# Refining a nanobody against a Bacillales helix-turn-helix regulator

An isoleucine sits on one of the target's helices, a hydrophobic side chain with an aspartate and a glutamate close by. The target is a helix-turn-helix transcriptional regulator from Bacillales, and the binder is a nanobody. All structures and binding effects described here are predictions, and none come from experiment.

Target sequence: MYKVGKCLLLDLLNKRRMTQNDLAIELGVSRQRVNALVHNRAVMSFETALNISKILHCDMEELYEVVEVSSE

Starting nanobody: QVQLQESGGGLVQPGGSLRLSCTASESNRYIRIIGWYRQISGKERELVARIGIEFGATDYSDSVKGRFTITRDNTKNTVYLQMNSLKRGDTAVYYCNALLVKDDRSSNIWGQGTQVTVSS

Co-folded model of the target and the binder:
């Protein structure tokens, strides 16, 4: 079983020299919305993750640490 | 190489209007955000307005909300800043800025600046 862990947006944005506000403008959402994603106060929808991955030229799985948990 | 050309600055009375334009030197698919910053004499450069190319989302500083409007020409690499109800505190050099993103790299391109003077 897999779960999403830490959101990696801040590191990805820093590599690209983009601010959270830059991403908010490209997504068409508020700065507060992006800040919530960066701090794990909200989890991305599939559509949001897809759009962010296209904007940042990365895979959607790069947006989060992926944690394997025991499953039955 | 993308270059930005501003125009439309000048002298205007308080309460007046001006329209700035900024044109990119070439069609460039890597331009993601374009807009305006200003530098009031003796202060740091500050955001005025920006517009995202993909969704048309806008970002305004609190000091210009309701008075300034940024728009984009659908057929050209041009954005306009309509400045209404101008105040003496709007006197500044206005700079066009574009955020370019190619692959996993970004850069900011700046224009030369255009002077806006609001005086009695």
């Amino acid at each position: 079983m897999y779960k999403v862990g830490k959101c990696l947006l801040l590191d990805l944005l820093n590599k690209r020299r983009m601010t959270q506000n830059d991403l908010a403008i490209e997504l068409g959402v508020s700065r507060q919305r992006v800040n919530a994603l960066v701090h794990n106060r909200a989890v991305m929808s599939f559509e949001t993750a897809l759009n962010i991955s296209k904007i940042l030229h990365c895979d959607m799985e790069e947006l989060y640490e992926v944690v394997e948990v025991s499953s039955e | 190489q993308v270059q930005l050309q501003e125009s439309g600055g000048g002298l205007v009375q308080p309460g007046g209007s001006l329209r700035l334009s900024c044109t990119a030197s070439e069609s460039n698919r890597y331009i993601r955000i374009i807009g305006w910053y200003r530098q009031i004499s003796g202060k740091e450069r500050e955001l005025v307005a920006r517009i995202g190319i993909e969704f048309g989302a806008t970002d305004y500083s609190d000091s210009v909300k309701g008075r300034f409007t940024i728009t984009r020409d659908n057929t050209k690499n041009t954005v306009y800043l309509q400045m209404n109800s101008l105040k003496r505190g709007d006197t500044a050099v206005y700079y066009c800025n574009a955020l370019l993103v190619k692959d996993d790299r970004s850069s900011n391109i700046w224009g030369q600046g255009t002077q806006v003077t609001v005086s009695s």

Residues are numbered sequentially along each chain, not by an antibody scheme. Each round mutates the template, the best design so far, and is compared with it. Only a variant that improves on the template replaces it.

## 1. F55V

In the F55V variant, predicted recognition of the target is far better. The starting design has no reliable binding pose, whereas V55, in CDR2, settles lightly against target I25, E26 and G28. The smaller side chain probably lets the loop approach where an aromatic ring is too bulky. This variant becomes the template.

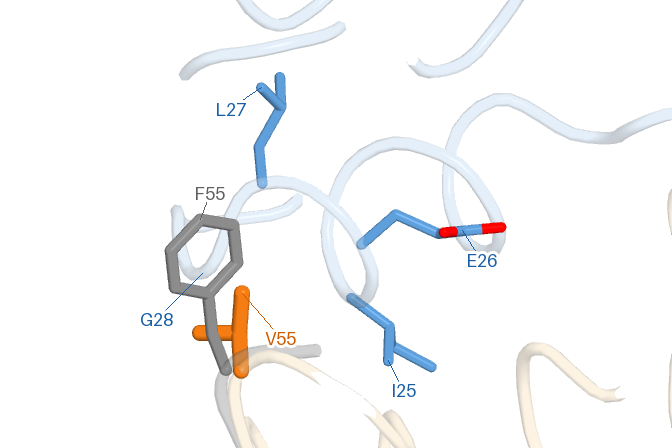
F55V near target I25, E26, L27 and G28, with the old side chain gray, the new one orange and target residues blue. These views use one predicted model apiece and draw its polar contacts as dashes; some don't hold up in repeat predictions, and the text doesn't count them.

## 2. R105D

Once R105D is made, the binder is expected to grip about as tightly as the template. In CDR3, R105 only grazes target R16, while D105 forms a salt bridge with R17, and the backbone of binder S106 gains a hydrogen bond to that same arginine. The charges match better, yet bring no clear gain, so the template stays.

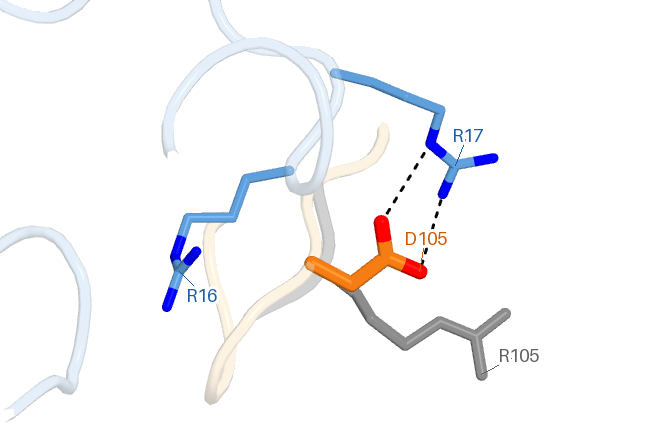
R105D beside target R16 and R17.

## 3. R32Q and S106Y

With R32Q and S106Y in the sequence, predicted affinity is much lower, and no dependable pose remains. In the template, R32 of CDR1 packs against target E26, forms a salt bridge with it and hydrogen-bonds to the I55 backbone. Binder S106 hydrogen-bonds to the backbone of target R16 and R17. Glutamine removes a charge and tyrosine adds bulk, and either could be responsible.

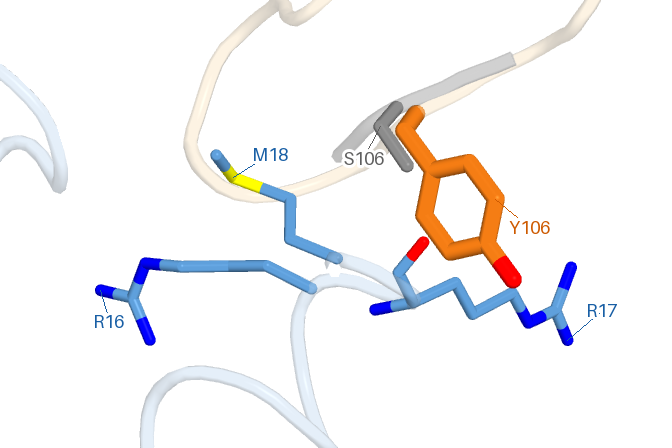
S106Y near target R16, R17 and M18, with the variant laid onto the earlier design's pose.

## 4. A57L and D103T

The A57L and D103T variant is modelled to recognize the target far less well. In the template, A57 of CDR2 packs against target I25, and D103 of CDR3 brushes L56 and H57. The variant cannot be placed reliably. Leucine may crowd I25, but the two effects cannot be separated.

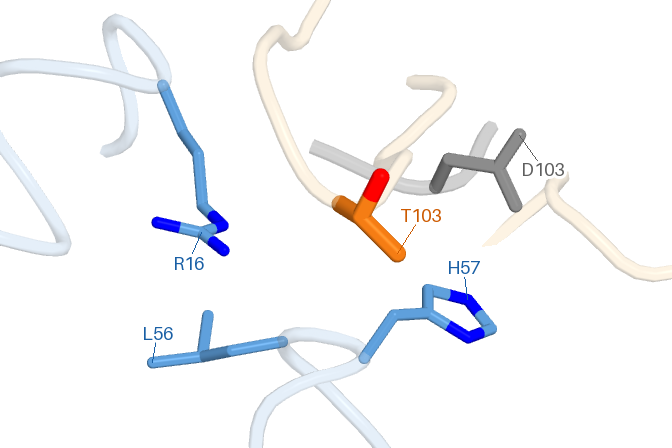
D103T near target R16, L56 and H57.

## 5. V101I and R105D

Once V101I and R105D are made, the binder is predicted to grip more tightly. In CDR3, V101 packs against target M18, and the longer I101 reaches E26 as well. D105 and S106 again bond with target R17, while binder R32 loses its hydrogen bond to the I55 backbone and binder D104 stops packing on R16.

R105D alone made little difference, so the gain probably comes from the added hydrophobic reach of isoleucine, alone or together with D105. Both mutations enter the template.

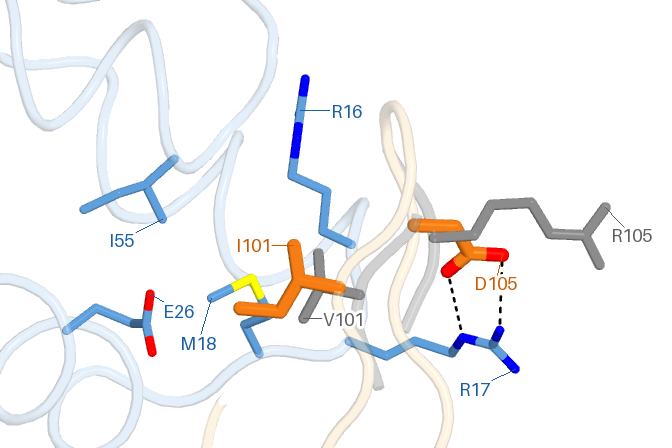
V101I and R105D with target R16, R17, M18, E26 and I55.

## 6. R50L

With R50L, computed affinity drops sharply. R50, in CDR2, forms a salt bridge with target D22 and packs against I25, and with leucine the pose becomes uncertain. Leucine is hydrophobic but offers the aspartate no counter-charge, which likely explains the loss.

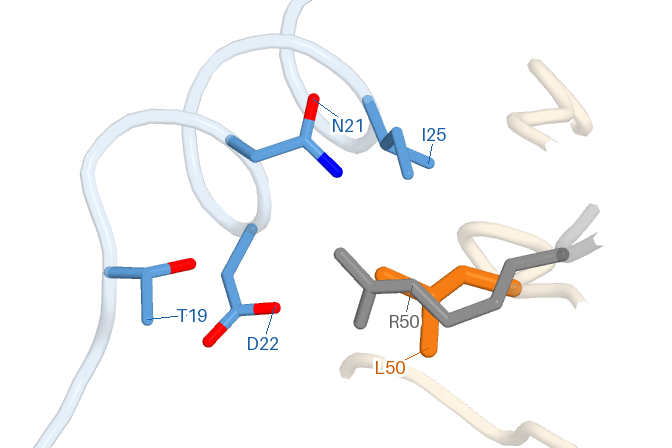
R50L near target T19, N21, D22 and I25.

## 7. I51F

In the I51F variant, predicted recognition is intact. Either side chain at this CDR2 position makes only glancing contact with target I25, so the ring seems to add little. A hydrogen bond from the backbone of binder D103 to target H57 disappears at no evident cost. The template keeps I51.

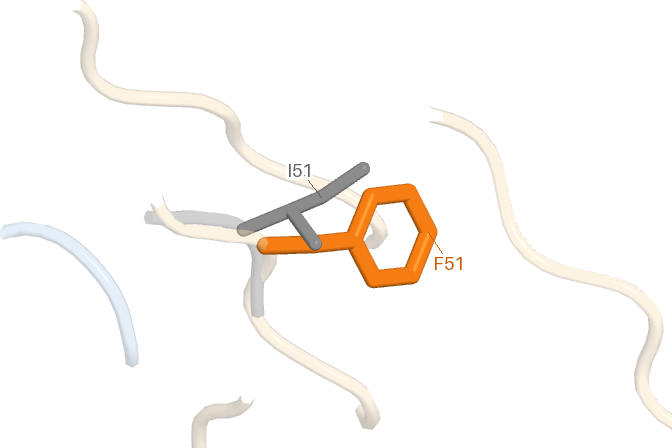
I51F, with no target residue close enough to draw.

## 8. D59S

Once D59S is made, the binder is expected to grip far more loosely. D59, in CDR2, hydrogen-bonds to target N21 and packs against I25, whereas the serine variant finds no convincing pose. Serine can hydrogen-bond too, but probably lacks the reach or charge needed here.

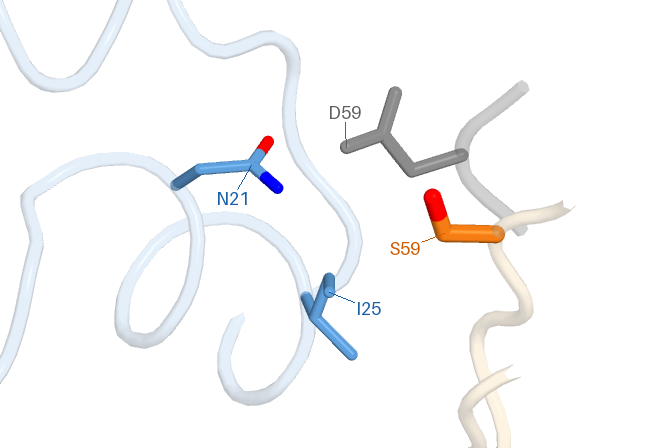
D59S beside target N21 and I25.

## 9. D105S

With D105S, predicted affinity is essentially unchanged. The salt bridge with target R17 gives way to a faint contact with R16. That bridge appears dispensable, perhaps because water competes well for both charges. The template keeps D105.

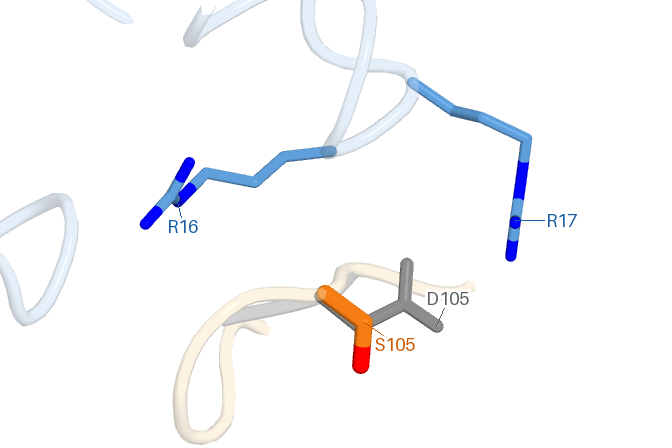
D105S beside target R16 and R17.

## 10. V55F and D105S

In the variant with V55F and D105S, modelled recognition is far poorer. F55 presses against target E26 and L27, where valine only skims I25, E26 and G28. S105 again gives up the R17 salt bridge, and binder D103 loses its backbone hydrogen bond to H57.

D105S alone was tolerated, which points to phenylalanine and agrees with round 1. Closer contact need not help if the ring disturbs how the rest of the binder sits.

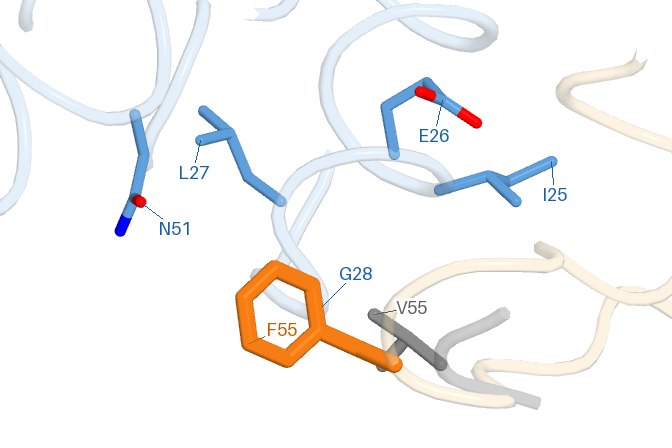
V55F near target I25, E26, L27, G28 and N51.

## 11. I33V

Once I33V is made, the predicted grip is much looser. I33, in CDR1, packs against target D22 and I25, and with valine no trustworthy pose emerges. Valine is just one carbon smaller, which suggests that this spot must be closely filled.

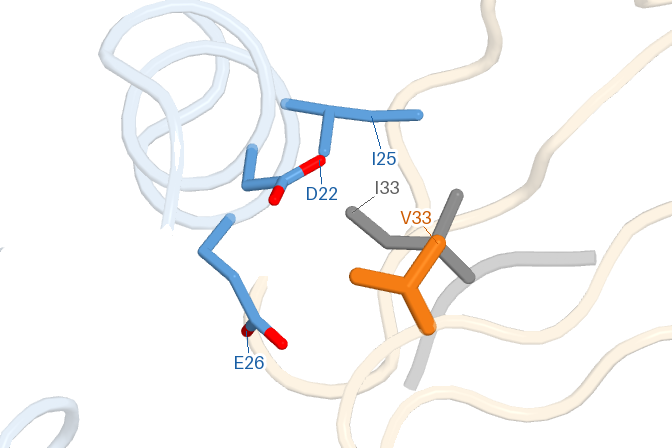
I33V beside target D22, I25 and E26.

## 12. R50I and K102Y

With R50I and K102Y, affinity is expected to be far lower, and the pose is unresolved. Isoleucine cannot reproduce the salt bridge from R50 to target D22, while K102, in CDR3, had only brushed H57. The result of R50L makes position 50 the likelier cause, though tyrosine may contribute.

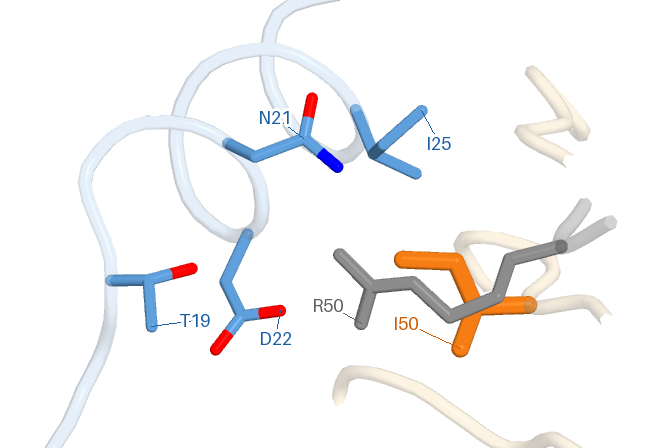
R50I near target T19, N21, D22 and I25.

## 13. L99I

In the L99I variant, predicted recognition is much poorer. L99, in CDR3, packs against target D22, but its isomer yields no reliable pose. Isoleucine branches closer to the backbone, so shape seems to matter beyond hydrophobicity.

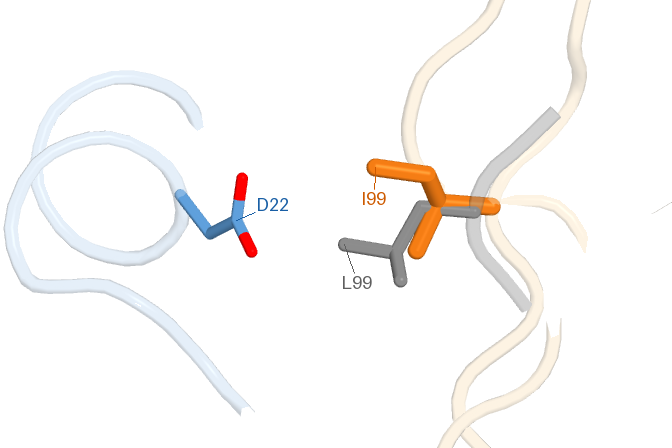
L99I beside target D22.

## 14. L99G

Once L99G is made, the binder is modelled to grip far more loosely, again without a settled pose. Glycine removes the side chain that lay against target D22 and makes the backbone more flexible. Together, the two substitutions suggest a need for both the size and the shape of leucine.

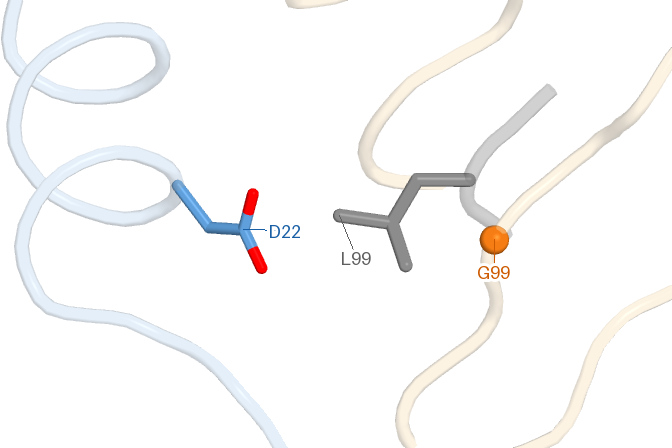
L99G beside target D22.

## 15. D103H

With D103H, computed affinity is about the same. D103 hydrogen-bonds to target H57 through its backbone, while H103 packs against that residue instead. One modest contact seems to substitute for another, and the template keeps D103.

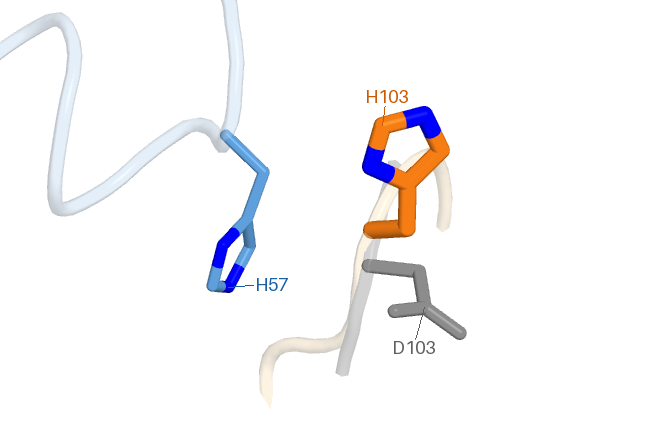
D103H beside target H57.

## 16. K102V and D105S

In the K102V and D105S variant, predicted recognition is poorer. V102, like the lysine, just grazes target H57, and S105 trades the R17 salt bridge for light contact with R16 and R17. Since D105S alone was neutral, K102V or the pairing is the likely cause, but the contacts do not show why.

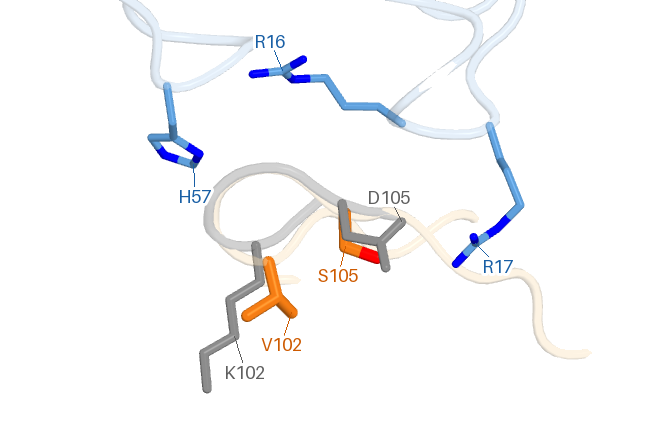
K102V and D105S near target R16, R17 and H57.

## 17. D105G

Once D105G is made, the binder is expected to hold the target about as well as the template does. The salt bridge with target R17 goes, leaving a slight touch on R16. Arginine, aspartate, serine and glycine have all performed similarly here, so this side chain appears to contribute little. D105 stays.

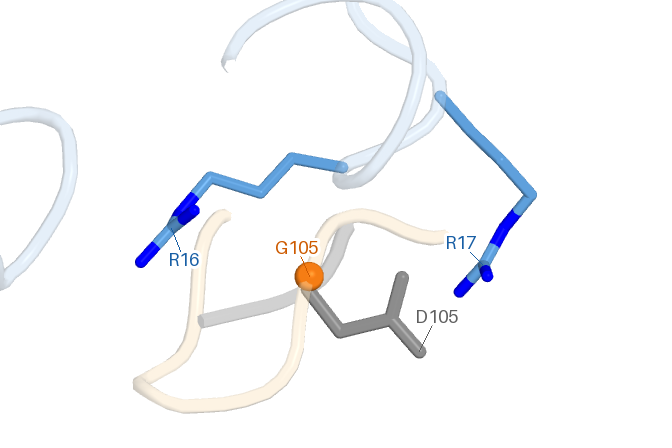
D105G beside target R16 and R17.

## 18. Y30D

With Y30D, predicted affinity is higher. Neither tyrosine nor aspartate at this CDR1 position makes a lasting contact with the target, so contacts do not explain the gain. An effect on loop shape or overall charge is possible. The mutation joins the template.

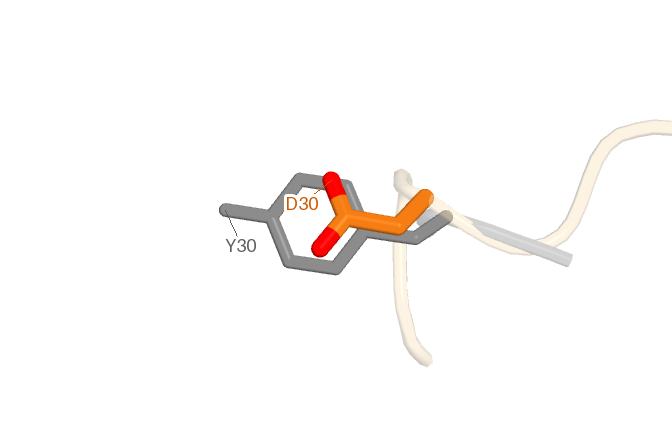
Y30D, with no target residue close enough to draw.

## What this target wants from a binder

The best design carries Y30D, F55V, V101I and R105D. It has a confidently modelled interface and is predicted to bind far better than the start.

Final nanobody: QVQLQESGGGLVQPGGSLRLSCTASESNRDIRIIGWYRQISGKERELVARIGIEVGATDYSDSVKGRFTITRDNTKNTVYLQMNSLKRGDTAVYYCNALLIKDDDSSNIWGQGTQVTVSS

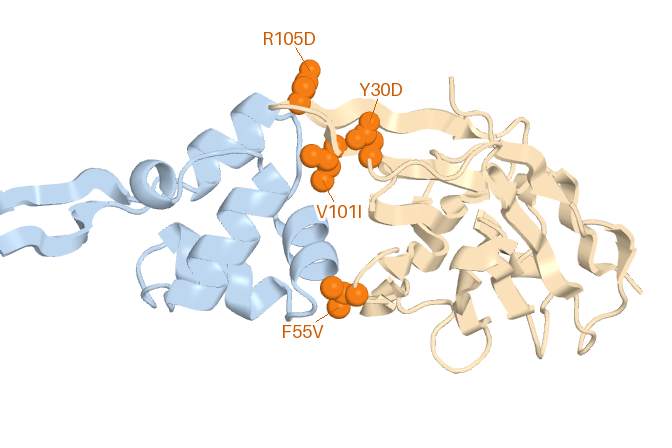
The whole final complex, with the target pale blue, the binder pale orange and side chains that differ from the start as orange spheres.

The predictions favor a close fit around target D22, I25 and E26. Binder R50 and R32 supply positive charges for D22 and E26, respectively. Binder D59 hydrogen-bonds to N21 and, in the final model, forms a salt bridge with target R31. Hydrophobic side chains complete the fit, with binder I33 against D22, I25 and E26, L99 against D22, I101 against M18 and E26, and A57 against I25.

At the edge, binder S106 hydrogen-bonds to the backbone of target R16 and R17. The case for R32, A57 and S106 rests on contacts and paired mutations, so it is less certain. The models also prefer valine at binder position 55 and aspartate at 30, while positions 51, 103 and 105 tolerate some change.

The predictions argue against an aromatic ring at 55, a hydrophobic replacement for R50, serine at 59, and even small changes to I33 or L99. K102 is best left alone, since both variants that replaced it fared worse.